The starting design is a 126-residue nanobody that meets its target, the 30S ribosomal protein S6 of Xanthomonadaceae, through its CDR3 loop. Residues are numbered sequentially along each chain, not by an antibody scheme.

Target sequence: MANYQIALFTFTLSGDRSIGPTALTELWMRACGTSDVGVDRKESHREGRPVYTLYASRNLADLQGVETRLRTLLESAHLNASISPVYR

Starting design: EVQLVESGGGLVQPGGSLRLSCAASGRISSDYAMAWYRQAPGKGRELVAGILELGRTVYADSVKGRFTISRDNAKNTLYLQMNSLRPEDTAVYYCVARDWYRVFTGEVNEDDFDYWGQGTLVTVSS

Backbone model:
Amino acid sequence: MANYQIALFTFTLSGDRSIGPTALTELWMRACGTSDVGVDRKESHREGRPVYTLYASRNLADLQGVETRLRTLLESAHLNASISPVYR
Amino acid sequence: EVQLVESGGGLVQPGGSLRLSCAASGRISSDYAMAWYRQAPGKGRELVAGILELGRTVYADSVKGRFTISRDNAKNTLYLQMNSLRPEDTAVYYCVARDWYRVFTGEVNEDDFDYWGQGTLVTVSS
Repeated sequence: MANYQIALFTFTLSGDRSIGPTALTELWMRACGTSDVGVDRKESHREGRPVYTLYASRNLADLQGVETRLRTLLESAHLNASISPVYR
Repeated sequence: EVQLVESGGGLVQPGGSLRLSCAASGRISSDYAMAWYRQAPGKGRELVAGILELGRTVYADSVKGRFTISRDNAKNTLYLQMNSLRPEDTAVYYCVARDWYRVFTGEVNEDDFDYWGQGTLVTVSS
């Protein structure tokens, strides 16, 4: 496998709020407790707003704890997010 | 969308030099990660050099000290200066770029690049 990172979560933001790639990368690193992460954003016709995708190692431990920290960090940044897990 | 057009390939003797250029068009900026990949006959693609997010510059071990990657943001152009060329440098060289929002801080993976040029052939031969 050429890349160990997989998509773990997606989220959308309510209202016209957004977050830039540098800020999101820093926030996601803090949620994961690692610097080996990835972020993406794409427009979604289905959602009618951007969908953010969060990547990390398939070996990342304690995904429930990671998700809890992610929610806390987004809330602390005053971002109202609808977060969905992607992992299988 | 982004288009990437490589130029500067050709036939060169061992020990020679070439400078590859990659002109980028469309919605690309200095914050986009860009790189050079190459594919020798009968082999897979391999990363040669990249200017990645957060100013990170990477080189394959086989080209360190001989190749230099650079970019001219005013011309929206990526360069690869190739010195002291060897026959094993013979390959098709591809310019690649990642969409501006995509940031990956770990291992460089060819699957993470959204835009690929059509390639320019470099042949190093006596």

The loop lies along a target strand, with binder V103 and T105 forming backbone hydrogen bonds to target V39 and V37. Nearby, binder W100 and Y101 rest against the helix beginning at target P21, and binder R102 pairs with target D40. All structures and outcomes described here are computed predictions, and none has been verified by experiment. Each variant is built on and compared with the best design so far, called the reference.

## Variant 1: Y101L/V103T

Binder Y101 hydrogen-bonds to the backbone of target I19 and G20 and lies between helix and strand, while binder V103 touches target T25 and V39. The Y101L/V103T change decreases predicted affinity, and the reference stays. The model cannot place this variant reliably. Losing the tyrosine or making position 103 polar could each be responsible.

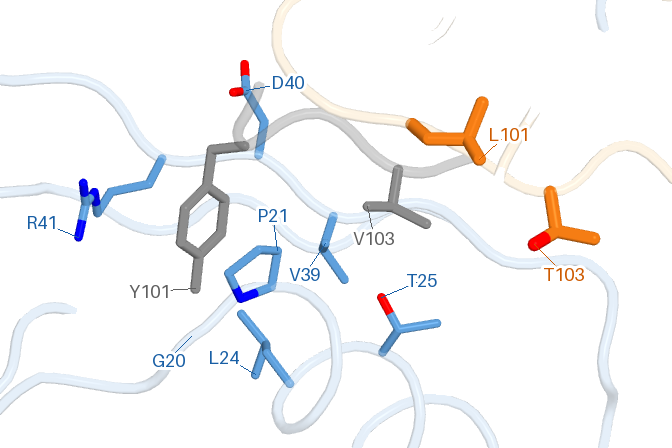
Y101L/V103T laid onto the reference pose, with old side chains gray, new ones orange, and target residues including P21, T25 and V39 blue. Each close-up shows one of several predicted models, with close polar atoms joined by dashes; a bond that most other predictions lack is treated as absent in the text.

## Variant 2: F104L/D112Y

Binder F104 rests on target G38 and Y55, whereas binder D112 has no lasting partner. Per the model, F104L/D112Y probably impairs recognition of the target. No dependable binding geometry emerges. Leucine may cover the strand less well than a flat ring, although the second swap could also contribute.

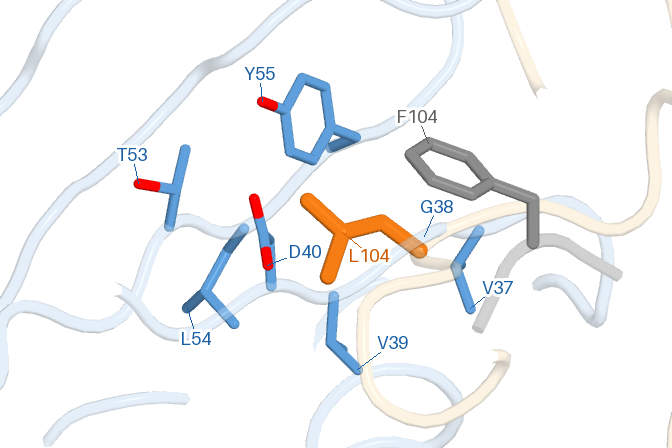
F104L overlaid on the reference pose, near target G38 and Y55.

## Variant 3: D99K

This swap reverses the charge of binder D99, which makes no persistent contact with the target. Following D99K, the binder is expected to bind less tightly. Its placement is uncertain, and the contacts do not explain the loss.

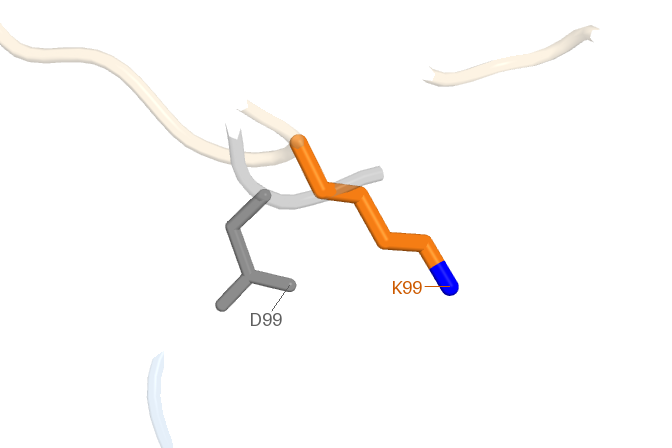
D99K, with no target residue near enough to be drawn.

## Variant 4: F104L/T105N

Binder F104 covers target G38 and Y55, and binder T105 hydrogen-bonds to the backbone of target S35 and V37. Together, F104L and T105N lower the computed affinity. The complex is too uncertain to show new contacts, and the cost cannot be assigned to either swap.

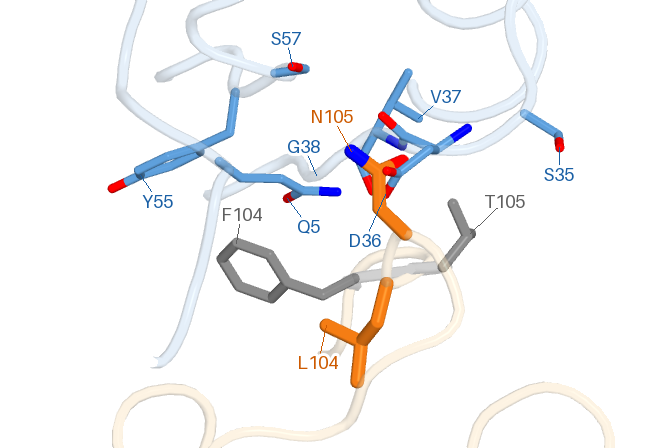
F104L/T105N set onto the reference pose, beside target S35, V37, G38 and Y55.

## Variant 5: Y101D

Aspartate replaces binder Y101, whose neighbours include target P21, L24, D40, R41 and Y52. The model suggests that Y101D impairs recognition. It finds no settled arrangement, plausibly because a short, charged side chain cannot fill the ring's space and brings negative charge toward target D40.

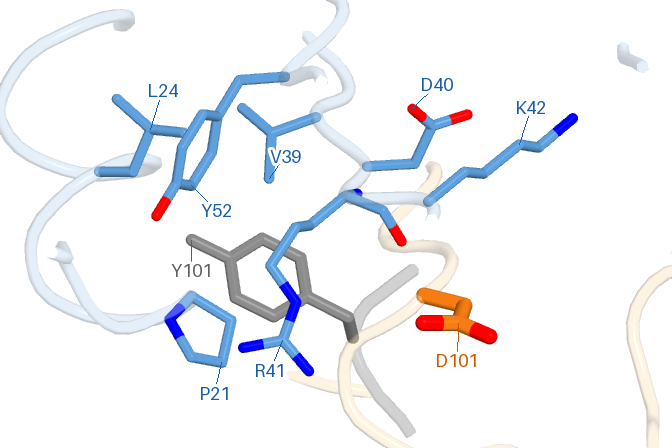
Y101D among target P21, L24, D40, R41 and Y52.

## Variant 6: R102S/G106A

Binder R102 forms a salt bridge with target D40, and binder G106 grazes target Q5, D36 and V37. After R102S/G106A, binding is predicted to be weaker. The docking is unresolved. Serine cannot keep the charge pair, and alanine may restrict a backbone that needs glycine's freedom.

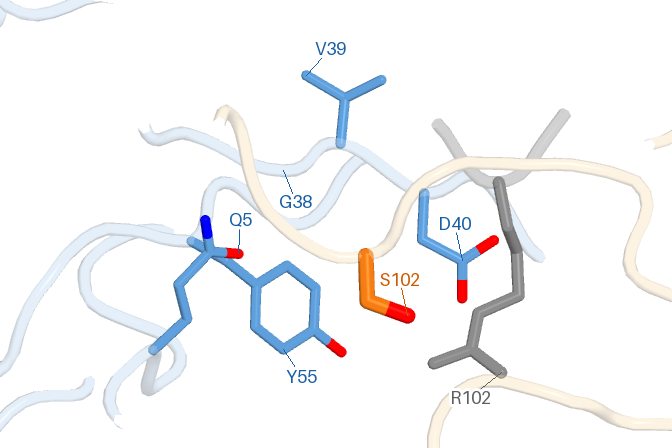
R102S superimposed on the reference pose, near target V39, D40 and Y55.

## Variant 7: F104V/G106N

These swaps replace binder F104, which lies against target G38 and Y55, and binder G106, which skims the target around V37. F104V/G106N reduces the modelled affinity. No new contacts can be trusted, but lost aromatic surface and crowding at position 106 are both possible causes.

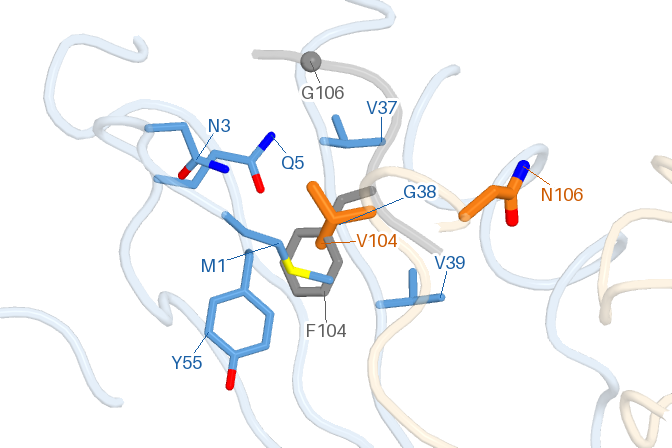
F104V/G106N with target Q5, V37, G38 and Y55.

## Variant 8: R102V

Here binder R102, the partner of target D40, changes alone. Per the model, R102V probably weakens recognition. The variant has no well-defined position on the target. A long, positive side chain seems to suit this exposed aspartate better than a short, nonpolar one.

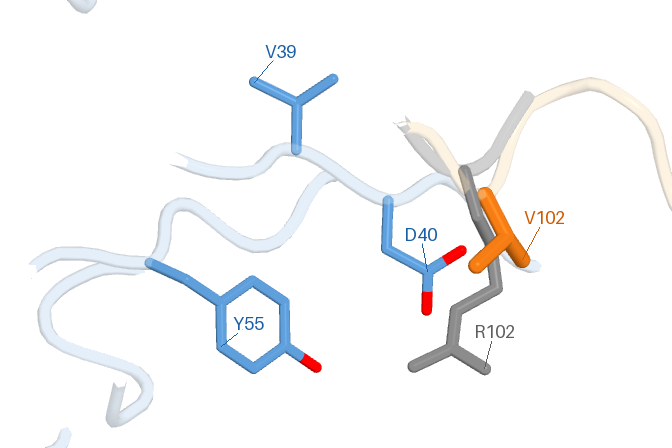
R102V beside target V39, D40 and Y55.

## Variant 9: F104Y

This swap adds a hydroxyl to binder F104, the ring over target G38 and Y55. Following F104Y, the binder is predicted to hold the target less tightly. Its orientation is in doubt. Aromatic character alone appears insufficient, perhaps because the hydroxyl lacks room or a partner.

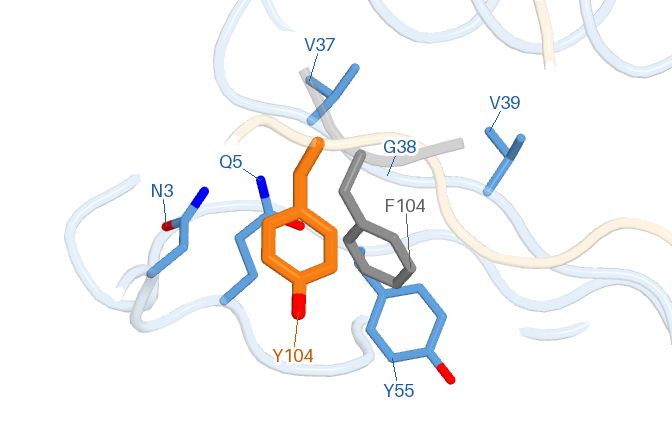
F104Y near target V37, G38 and Y55.

## Variant 10: V103G/D112N

Binder V103 touches target T25 and pairs with the backbone of target V39, while binder D112 has no regular contact. V103G/D112N decreases the expected affinity. The model settles on no clear complex. Glycine removes nonpolar surface and may loosen the strand pairing, though its effect is not isolated.

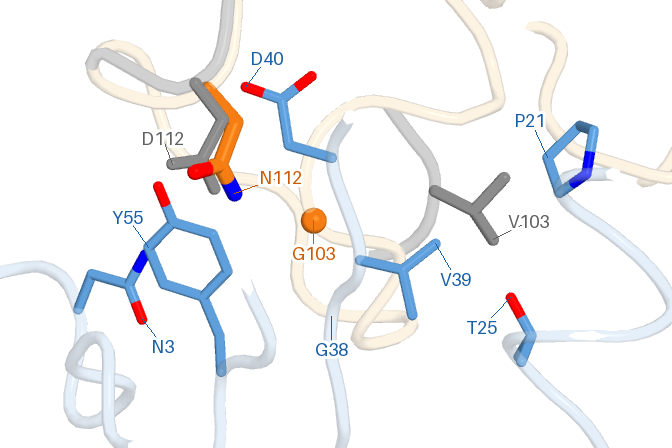
V103G/D112N laid onto the reference pose, with target P21, T25 and V39.

## Variant 11: F104A/T105L

Binder F104 meets target G38 and Y55, and binder T105 bonds to the backbone of target S35 and V37. In the model, F104A/T105L probably harms recognition. No reliable fit is found. Alanine gives up the ring and leucine the hydroxyl, and either loss could matter.

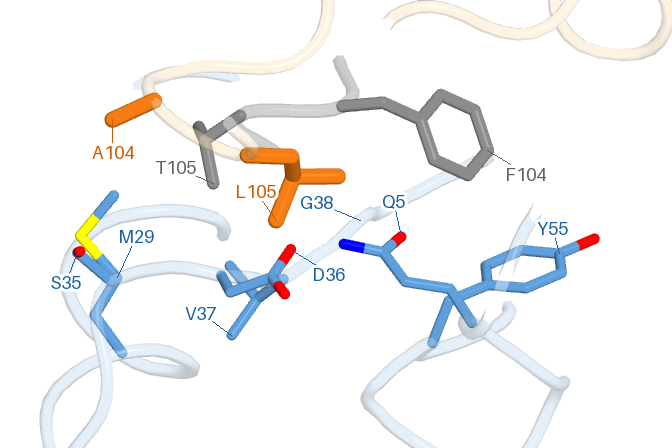
F104A/T105L overlaid on the reference pose, near target S35, V37, G38 and Y55.

## Variant 12: D99K/T105N

Binder D99 has no stable partner, while binder T105 holds the backbone of target S35 and V37. Following D99K/T105N, the binder is predicted to bind far more tightly, and this variant becomes the reference.

The nanobody shifts on the target. Binder K99 makes a backbone hydrogen bond to target R41, and binder N105 keeps the backbone pairing with target V37. Binder D31 and E53 now reach target S18, and binder Y32 meets target P50. In exchange, binder W100 leaves target P21, binder Y101 leaves target Y52, and binder F104 leaves target G38.

The gain may come from this broader footprint, which recruits CDR1 and CDR2. D99K alone fares worse, as does T105N alongside F104L, so the swaps may cooperate, but T105N is never tested alone.

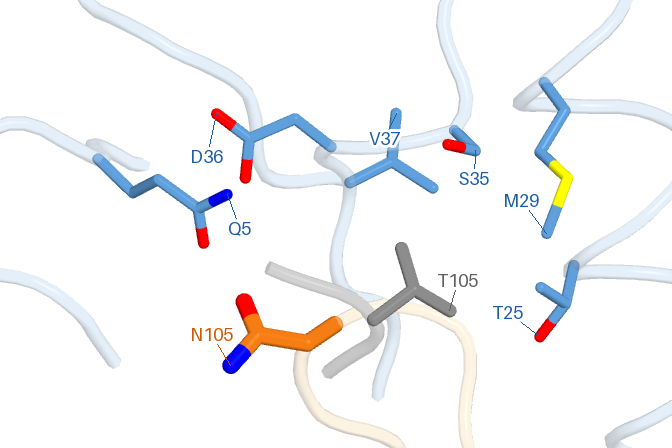
T105N beside target S35, D36 and V37.

## Variant 13: R27N/V103Y

In the new reference, binder R27 in CDR1 hydrogen-bonds to the backbone of target G48, and binder V103 pairs with and leans on target V39. R27N/V103Y sharply decreases predicted affinity. The variant cannot be positioned with confidence. Asparagine may be too short to reach the target loop, or tyrosine too bulky beside the strand.

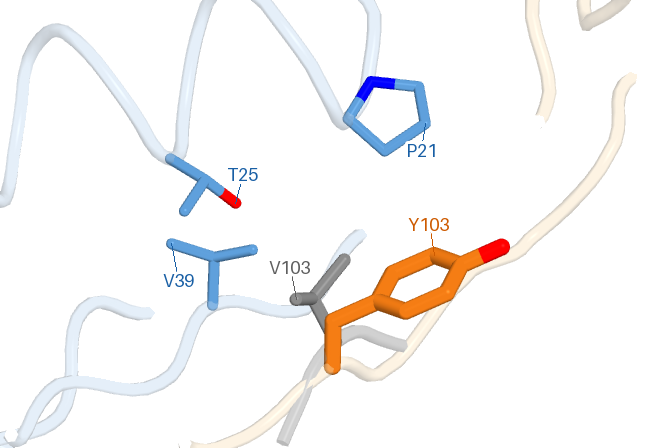
V103Y with target P21, T25 and V39.

## Variant 14: R98Y/F104N

Binder R98 touches target P21 and makes a backbone hydrogen bond to target R41, despite their like charges. Binder F104 now only brushes target V37. Per the model, R98Y/F104N probably impairs recognition severely. No trustworthy geometry results. Any relief of charge repulsion seems outweighed, perhaps because one of the old residues supports the loop's shape.

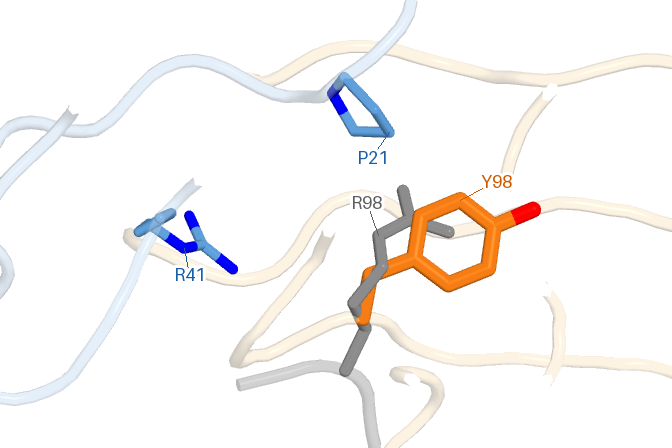
R98Y near target P21 and R41.

## Variant 15: Y101F/F104Y

Binder Y101 hydrogen-bonds to the backbone of target I19 and lies against target P21, L24 and the strand, while binder F104 grazes target V37. After Y101F/F104Y, binding is expected to be much weaker. The binding mode is unclear. Losing the hydroxyl at position 101 is a plausible cause, but F104Y is unfavorable by itself in the starting design and may contribute here too.

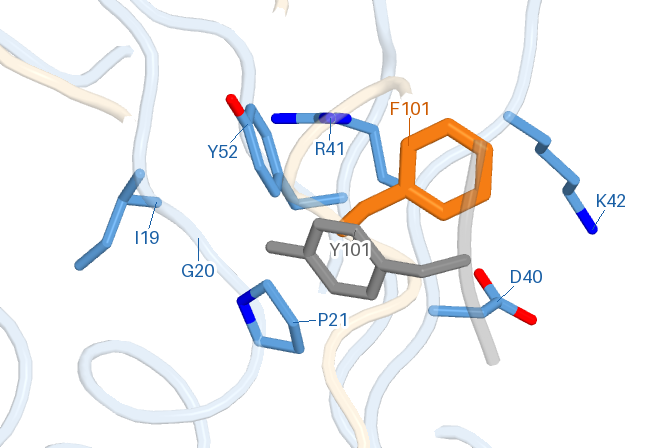
Y101F set onto the reference pose, among target I19, G20, P21 and R41.

## Variant 16: W100Y

Binder W100 now lies against K42 and E43 of the target strand. The W100Y swap increases predicted affinity and is carried forward in the reference. Tyrosine keeps both contacts, and binder D31 gains a hydrogen bond to the backbone of target R17. A smaller ring with a polar tip may better suit this charged surface.

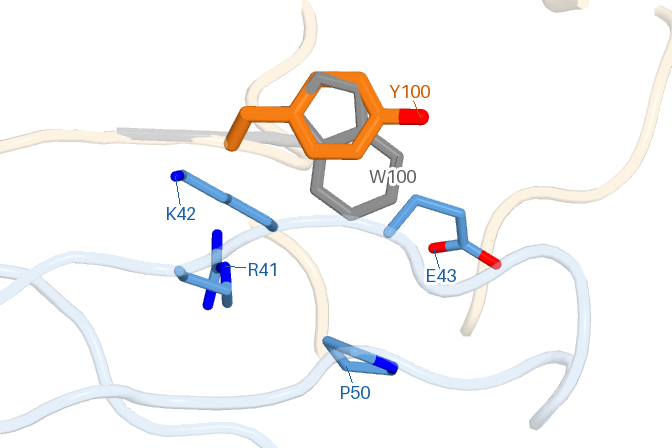
W100Y beside target R41, K42, E43 and P50.

## Variant 17: Y101L/R102V

Binder Y101 bonds to the backbone of target I19, G20 and R41, and binder R102 rests on target D40. The model indicates that Y101L/R102V greatly impairs recognition. It yields no dependable placement. Both replacements lack polar side-chain groups, and the result agrees with the earlier losses at these positions.

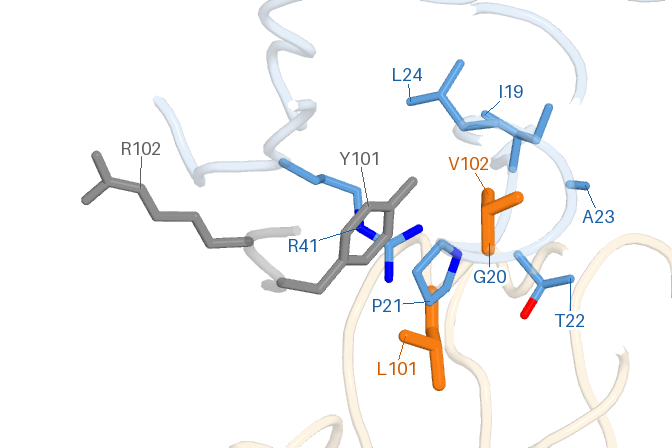
Y101L/R102V superimposed on the reference pose, near target I19, G20, P21 and R41.

## Variant 18: L54G/N105H

Binder L54 in CDR2 touches target S18, and binder N105 pairs with target V37 through its backbone. Following L54G/N105H, the binder is predicted to bind more tightly, and both swaps enter the reference.

Binder H105 retains the backbone bond, settles against target N3 and Q5, and hydrogen-bonds to target D36. Binder G54 hardly reaches target S18, and binder D31 loses its contacts with target D16 and R17. The polar ring of histidine may more than repay these losses, although neither swap is tested separately.

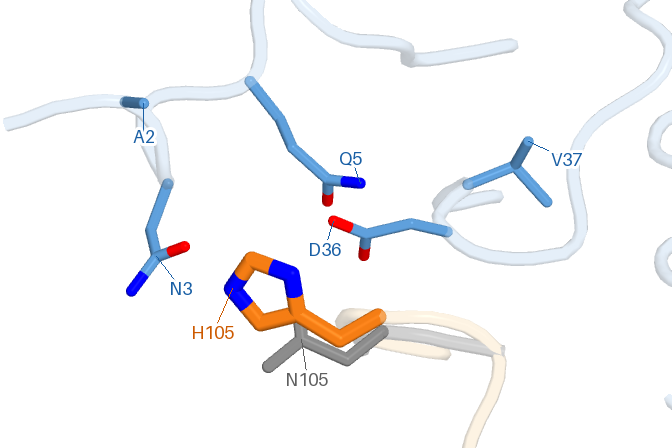
N105H among target N3, Q5, D36 and V37.

## Variant 19: K99G/Y101W

Binder K99 forms a salt bridge with target E43, and binder Y101 hydrogen-bonds to the backbone of target I19 and G20. K99G/Y101W greatly decreases the computed affinity, so the reference stands.

Binder G99 keeps its backbone bond to target R41 but loses target E43. Binder W101 fills the tyrosine's site and reaches target Y52, yet lacks the bonds to target I19 and G20. Binder E53 moves from target S18, I19 and R41 to target P21. A new hydrogen bond from binder S29 to target S18 and a salt bridge from binder R102 to target D40 apparently cannot compensate. The lost polar contacts probably matter, but the two swaps' shares are unknown.

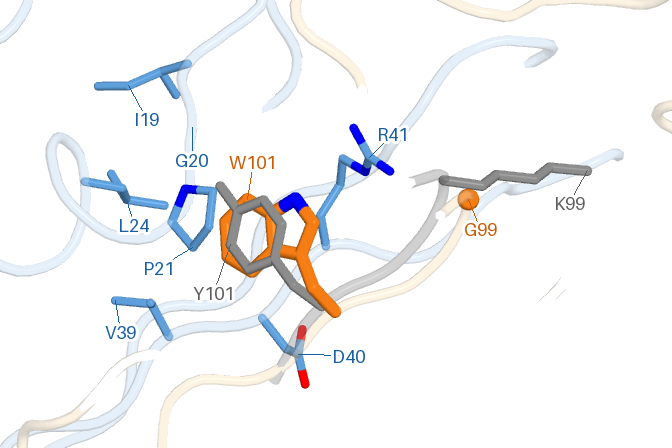
K99G/Y101W with target I19, G20, P21, L24 and R41.

## What the target favors

The best design is variant 18, which carries L54G/D99K/W100Y/T105H relative to the start and is predicted to bind far better, with a confidently modelled interface.

Final design: EVQLVESGGGLVQPGGSLRLSCAASGRISSDYAMAWYRQAPGKGRELVAGILEGGRTVYADSVKGRFTISRDNAKNTLYLQMNSLRPEDTAVYYCVARKYYRVFHGEVNEDDFDYWGQGTLVTVSS

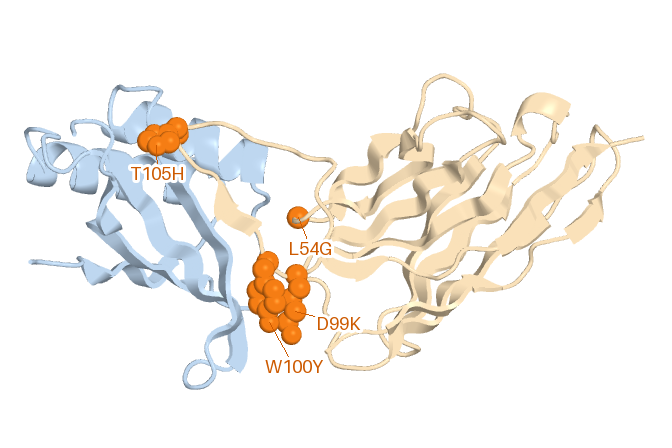
The whole final complex, with the target pale blue, the binder pale orange, and side chains that differ from the start as orange spheres.

The predictions favor a CDR3 that runs along the target from V37 to E43, pairing its backbone with target R41 at binder position 101, with target V39 at position 103, and with target V37 at positions 105 and 106. At its center they favor tyrosine at binder position 101, whose ring lies against target P21 and L24 while its hydroxyl reaches the adjoining loop backbone.

Around this anchor, the preferred side chains complement a charged, polar surface. Binder K99 and Y100 meet target E43, binder R102 lies on target D40, and binder H105 engages target N3, Q5 and D36. The lysine is favored only in company with a swap at position 105. A compact valine suits binder position 103. Binder E53 adds a salt bridge to target R41, and binder R98, V108 and E110 cover the start of the target helix, though none of these is tested alone.

The predictions argue against replacing binder Y101, shortening binder R102, or putting glycine, a polar group or a large ring at position 103. They also favor keeping binder G106 and F104, even though the latter makes little contact in the shifted pose. Many of these cautions rest on paired swaps, so they are firmest for binder Y101, R102 and F104, where single swaps in the starting design support them.